# Side-chain swaps in a minibinder against a LytTr domain

The site on the LytTr DNA-binding domain-containing protein of Pedobacter hartonius poses a mixed chemical problem. A strand offers backbone hydrogen bonds, leucines and aromatic rings form a greasy surface beside it, and a neighboring helix displays both an acid and a base. A 77-residue minibinder has to meet all of these with one fold.

Target sequence: MLDYTLDELDRRLDPDAFFRLNRQYITSFLAVRSVHNYFNGKLKVYVDPEVPSGIIVSKNRANQFKQWLNR

Starting binder: QNPFAPPPKVPFWIEADSDGDIIIYANKNGKKIEISAGDSDEEIELYEKIFPNKNFKKILKILKELKKKLKKKKKKQ

All structures and binding effects here are computed, and nothing is measured.

At the start, binder F12, I14 and A16 in the first strand make backbone hydrogen bonds with target S28, I26 and Q24. The binder's second helix lies across target L9, R12, L13 and F18. Each step swaps one or more binder residues in the running best and is judged against it.

## Step 1: A16L and I59L

With A16L and I59L together, predicted affinity rises. Binder position 16 keeps its backbone bond to target Q24, and the longer side chain now reaches target L2 and D3 as well as L6. In the second helix, binder L59 touches target L13 and F18 just as isoleucine does. The added reach at 16 is a plausible cause, though the swaps are not separated. Both carry forward.

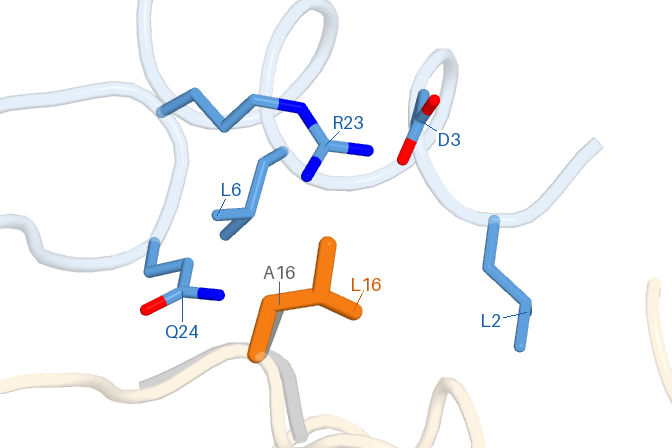
A16L, with the old side chain in gray, the new one in orange, and target L2, D3, L6, R23 and Q24 in blue. The close-ups each come from a single predicted structure, whose polar contacts are dashed; some don't hold up in repeat predictions, and the text doesn't count them.

## Step 2: K32E

K32E leaves predicted affinity about level. Either side chain on the binder's third strand rests against target P49, and proline has no charge with which to favor one over the other. The running best keeps K32.

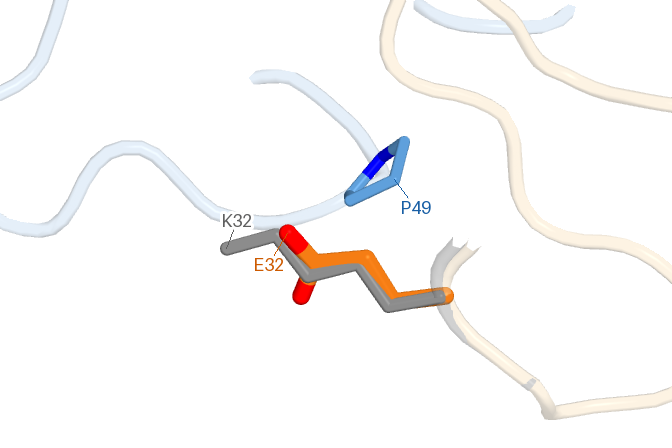
K32E beside target P49.

## Step 3: K69E

K69E is predicted to stabilize the complex. Lysine at this spot in the binder's second helix forms a salt bridge with target E8 but sits near the positive charge of target R12. Glutamate pairs with R12 instead. Turning that repulsion into attraction apparently outweighs the loss of the E8 bridge, and E69 joins the running best.

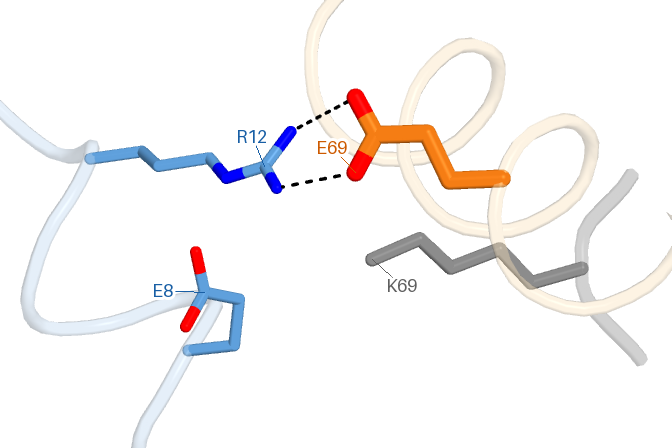
K69E with target E8 and R12.

## Step 4: F12A, I22L and L70K

Predicted affinity falls when F12A, I22L and L70K are combined. Binder A12 retains the backbone bonds to target S28 but has no ring to lay against target F18. Binder residue 22 shifts from grazing target T5, L6 and L9 to touching Y4. Binder K70 gains a salt bridge to target E8 and a hydrogen bond to the backbone of target D3. These new polar contacts seem unable to offset the altered packing, and the set is dropped.

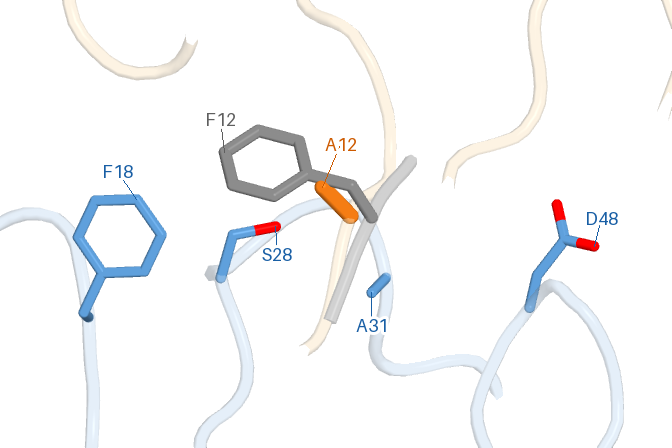
F12A with target F18, S28, A31 and D48.

## Step 5: I22M, A26W and L66K

I22M, A26W and L66K are predicted to destabilize the complex severely. Binder M22 touches target L9, while W26, like the alanine it replaces, only skims target P49. Binder K66 turns a packing contact with target E8 into a salt bridge, but the bridge from binder E69 to target R12 disappears and the helix loses contacts with target L9 and L13. A charge at 66 may unsettle this helix face, although either other swap could contribute. None is kept.

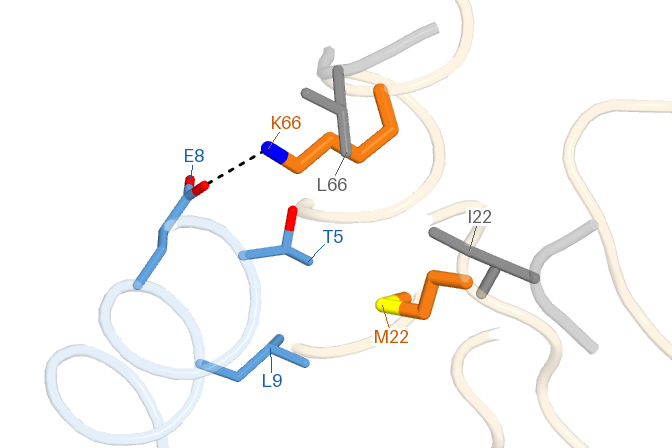
L66K and I22M near target T5, E8 and L9, with the old binder laid onto the new pose.

## Step 6: V10A, E15K and L70R

After V10A, E15K and L70R, predicted affinity rises. Binder A10 gives up a marginal touch on target L30, and K15 lies against target Y25 as the glutamate does. Binder R70 stays on target Y4 and donates a hydrogen bond to the backbone of target D3, which a leucine side chain cannot do. Binder G20 also gains a backbone bond with target Y4, and binder I14 reaches target L9. A better hold on the target's N-terminal loop may explain the gain. All three swaps enter the running best.

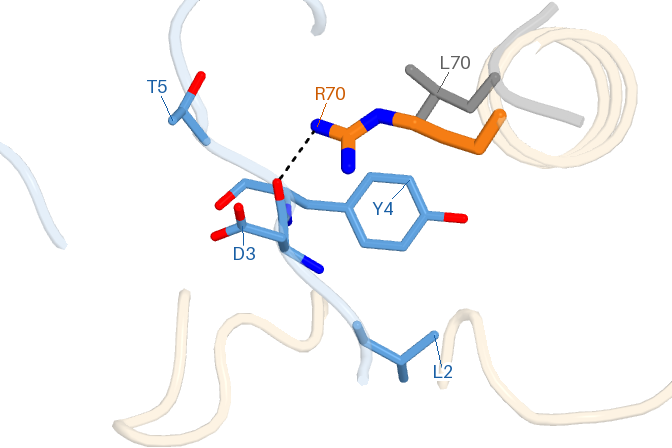
L70R alongside target L2, D3, Y4 and T5.

## Step 7: K15Q

K15Q makes no clear difference to predicted affinity. Glutamine leans on target Y25, as lysine and glutamate do, suggesting that this contact depends on the side chain's methylene groups more than its charge. Binder K15 stays.

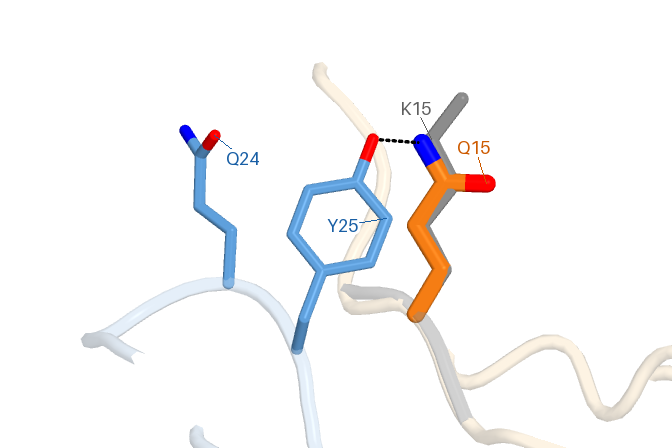
K15Q next to target Q24 and Y25.

## Step 8: I14W

With I14W, predicted affinity falls steeply. Isoleucine in the binder's first strand sits among target L9, F18 and I26. Tryptophan keeps these and adds target L6 and L13, yet binder W13 loses its packing against target P49, and binder L16 and G20 lose their contacts with target Y4. The likely reading is that the indole is too large for this space and displaces its neighbors, so touching more of the target need not mean fitting it better. The running best retains I14.

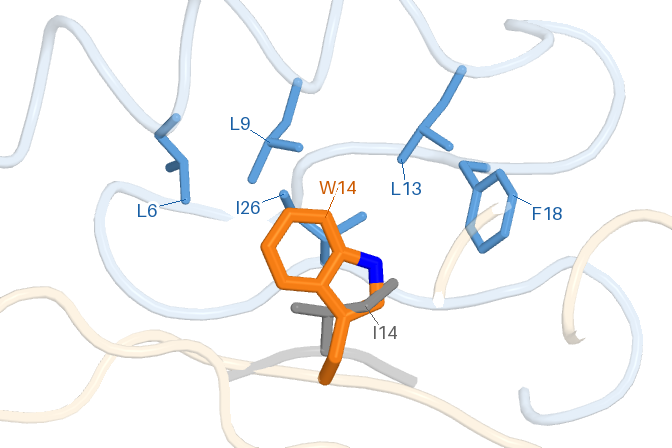
I14W among target L6, L9, L13, F18 and I26.

## Step 9: W13F, N55T and R70K

W13F, N55T and R70K together leave predicted affinity essentially unchanged. Binder F13 covers much the same patch as tryptophan but lacks the indole NH that bonds to the backbone of target P49. Binder T55 keeps target F18 and loses A17. Binder K70 preserves the bond to target D3 and adds a salt bridge with target E8. Gains and losses may cancel, or each may be small. The swaps are not adopted.

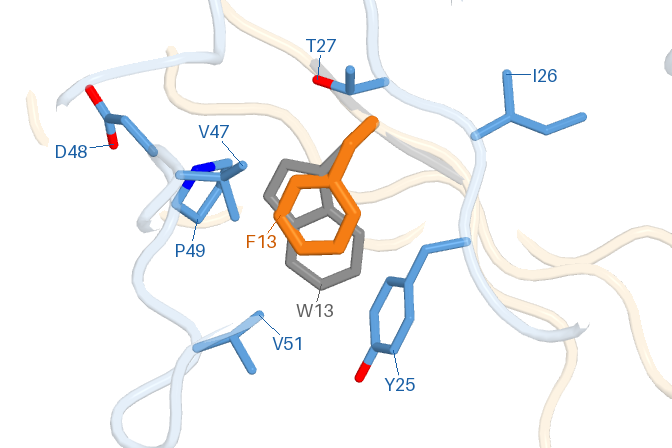
W13F against target Y25, T27, V47, D48, P49 and V51.

## Step 10: K58R

Predicted affinity holds steady with K58R. Neither side chain at this position of the binder's second helix makes a lasting contact with the target, and the charge is conserved. The running best is unchanged.

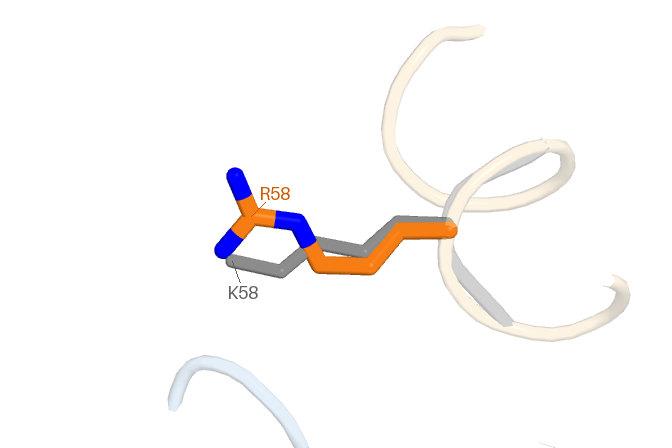
K58R, with no target residue near enough to be drawn.

## Step 11: L66F

L66F is predicted to destabilize the complex. The ring keeps leucine's contacts with target E8, L9 and R12 and extends to target Y4. Meanwhile binder L16 and G20 lose hold of Y4, and binder R70 loses its bond to target D3. The extra bulk appears to push the target's N-terminal loop away from its other partners, so binder L66 remains.

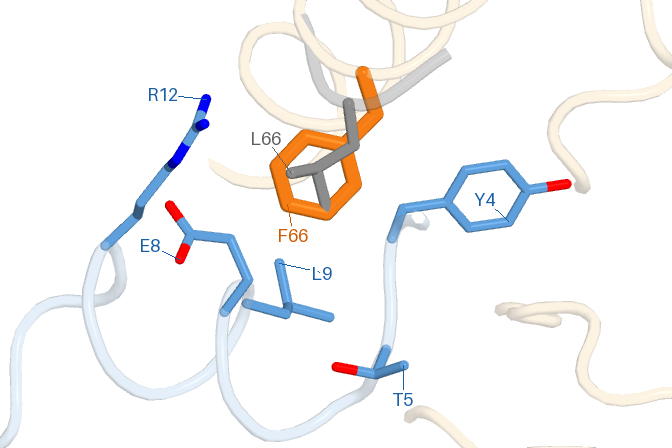
L66F with target Y4, T5, E8, L9 and R12.

## Step 12: W13F and I22L

Pairing W13F with I22L makes predicted affinity fall. Binder F13 again gives up target A31 and the hydrogen bond to target P49. Binder L22 touches target Y4 and L6 as isoleucine does, though binder L16 slips off Y4. Because W13F is tolerated in step 9, suspicion leans toward I22L, but the contacts at 22 do not explain the result. Both are discarded.

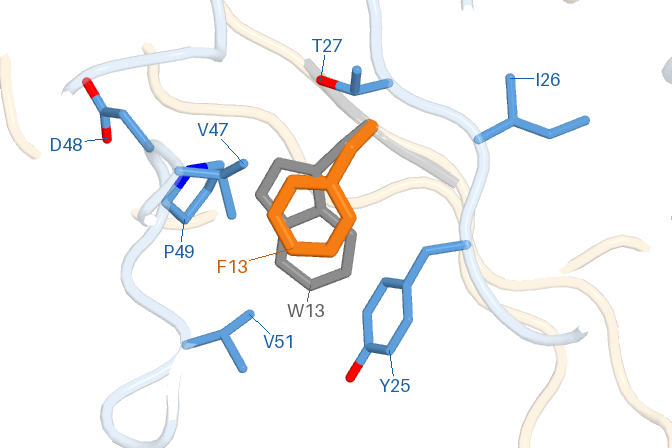
W13F with target Y25, I26, T27, V47, D48, P49 and V51.

## Step 13: F12A, W13F and I14V

F12A, W13F and I14V have little net effect on predicted affinity. All three side chains shrink, and binder positions 12 and 14 both lose target F18, but their backbone bonds to target S28 and I26 persist. The strand pairing seems able to withstand some trimming. The running best stays as it is.

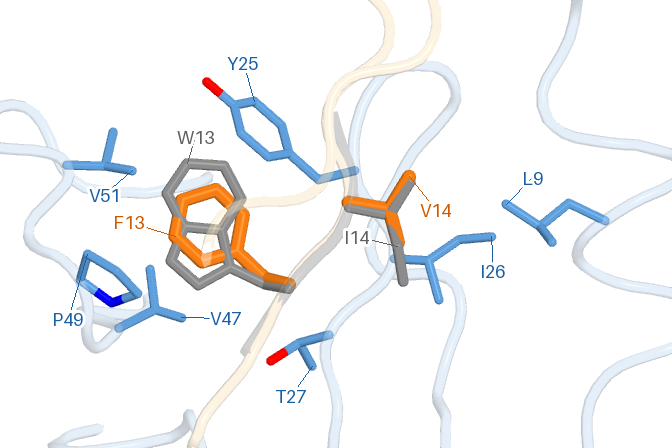
W13F and I14V with target L9, Y25, I26, T27, V47, P49 and V51.

## Step 14: I14V

On its own, I14V is predicted to be about neutral. Valine no longer reaches target F18 but still meets target L9 and I26. Like isoleucine, it is beta-branched and suits a strand, and the missing methyl group appears to cost little. Binder I14 is retained.

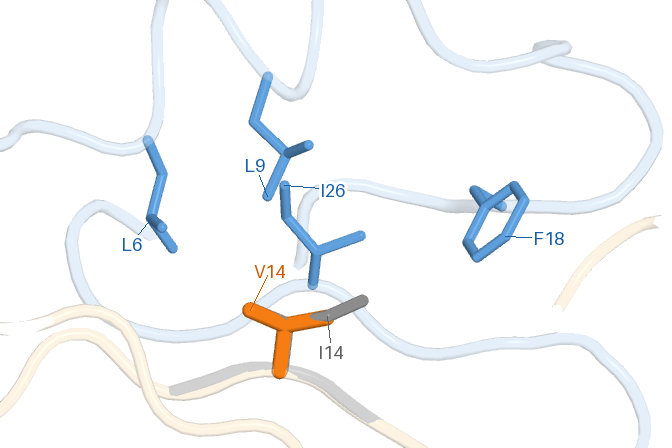
I14V among target L6, L9, F18 and I26.

## Step 15: I14V and Y25H

Predicted affinity is again about level when I14V comes with Y25H. Here binder V14 keeps only its backbone bond to target I26. On the binder's second strand, histidine takes over tyrosine's contact with target P49, so either flat ring seems to serve against the proline. Neither swap carries forward.

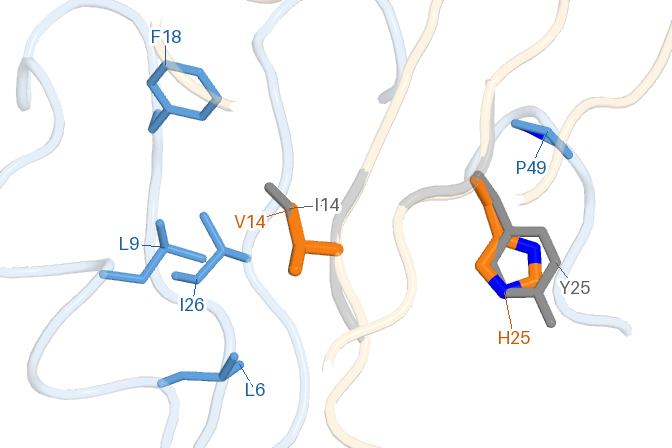
I14V and Y25H with target L6, L9, F18, I26 and P49.

## Step 16: N55I

N55I does not appreciably move predicted affinity. Isoleucine meets target A17 and F18, just as asparagine does. A greasier side chain finds no new partner at this part of the binder's second helix, and N55 stays.

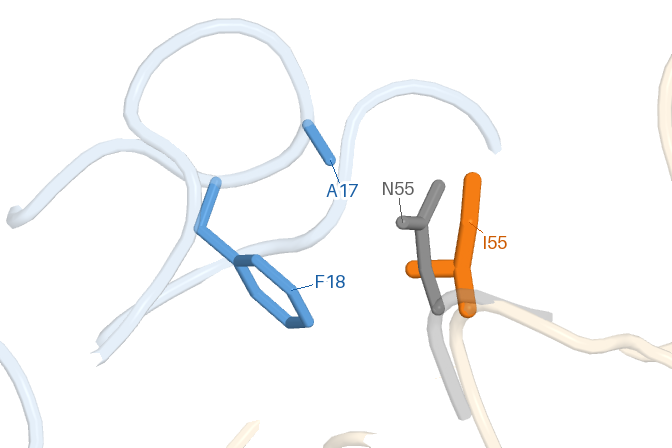
N55I beside target A17 and F18.

## Step 17: F12A, I22L and R70K

The combination of F12A, I22L and R70K is predicted to destabilize the complex. Binder A12 loses target F18, binder L22 keeps target Y4 and L6, and binder K70 adds a bridge to target E8. F12A and R70K each appear in a neutral set, whereas every set containing I22L fares worse. Beta-branched isoleucine may support the binder's second strand better, though no step isolates that swap. The set is rejected.

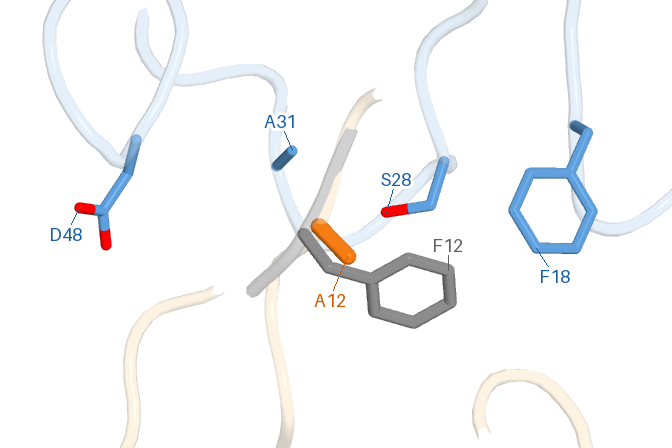
F12A near target F18, S28, A31 and D48.

## Step 18: A10G, K15Q and L16A

Predicted affinity falls sharply with A10G, K15Q and L16A. Binder G10 has no lasting target contact, and Q15, neutral in step 7, still meets target Y25. Binder A16 keeps target L6 but loses Y4 and T5, and the hydrogen bonds from binder G20 and R70 to that target loop vanish. In line with step 1, leucine at 16 probably helps seat the loop, although glycine's flexibility may add to the cost. The running best stands.

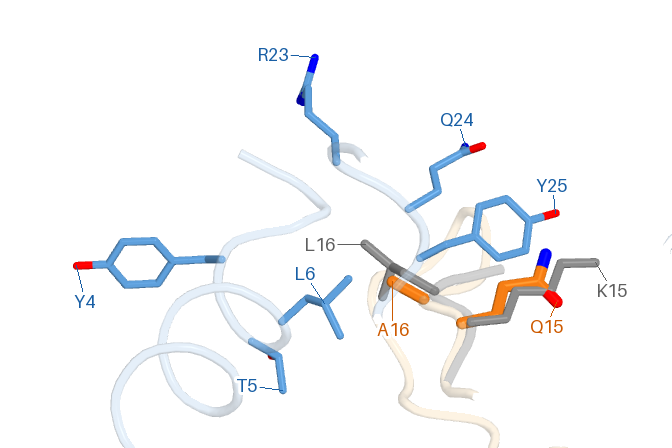
L16A and K15Q with target Y4, T5, L6, R23, Q24 and Y25.

## Step 19: A10I and E48M

A10I and E48M leave predicted affinity about where it is. Binder I10 only brushes target L30, and position 48 in the binder's first helix makes no stable target contact with either side chain. Neither swap is kept.

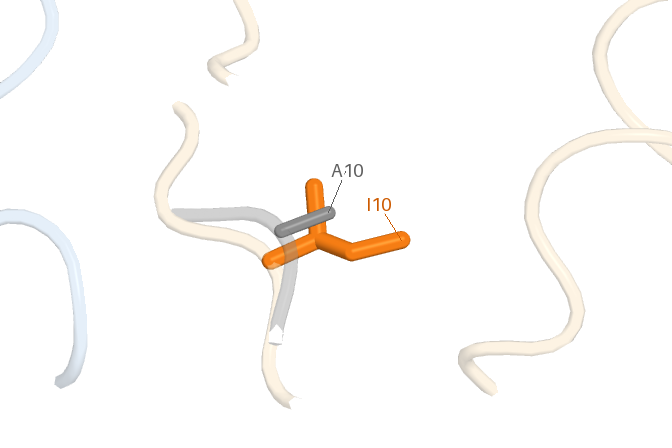
A10I, with no target residue close enough to show.

## The final design

The overall best is the design from step 6, carrying V10A, E15K, A16L, I59L, K69E and L70R. Its predicted affinity is far above that of the start, and its interface is modelled with confidence.

Final binder: QNPFAPPPKAPFWIKLDSDGDIIIYANKNGKKIEISAGDSDEEIELYEKIFPNKNFKKLLKILKELKKERKKKKKKQ

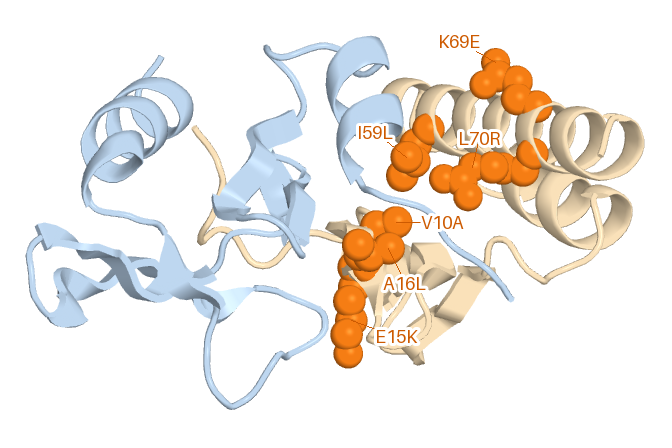
The whole final complex, with the target in pale blue, the binder in pale orange, and side chains that differ from the start as orange spheres.

## What this target wants from a binder

The predictions favor a binder strand whose positions 12, 14 and 16 pair with the backbone of target S28, I26 and Q24. Position 14 suits a compact branched side chain, isoleucine or valine, while 16 appears to need leucine's reach toward target Y4, T5 and L6. An aromatic ring at 13 covers the patch around target Y25, V47 and P49. Isoleucine is the safest choice at binder 22, although that evidence comes only from combined swaps.

Along the binder's second helix, the favored pattern is aliphatic side chains at 59, 62 and 66 around target L9, an acid at 69 facing target R12, and probably a long hydrogen-bond donor at 70 for the backbone of target D3. Binder positions 15, 25, 32, 55 and 58 appear more permissive.

The predictions argue against tryptophan at binder 14, phenylalanine at 66 and, less certainly, lysine at 66 or alanine at 16. They give particular reason to avoid extra bulk that gains local contacts while loosening the hold on the target's N-terminal loop.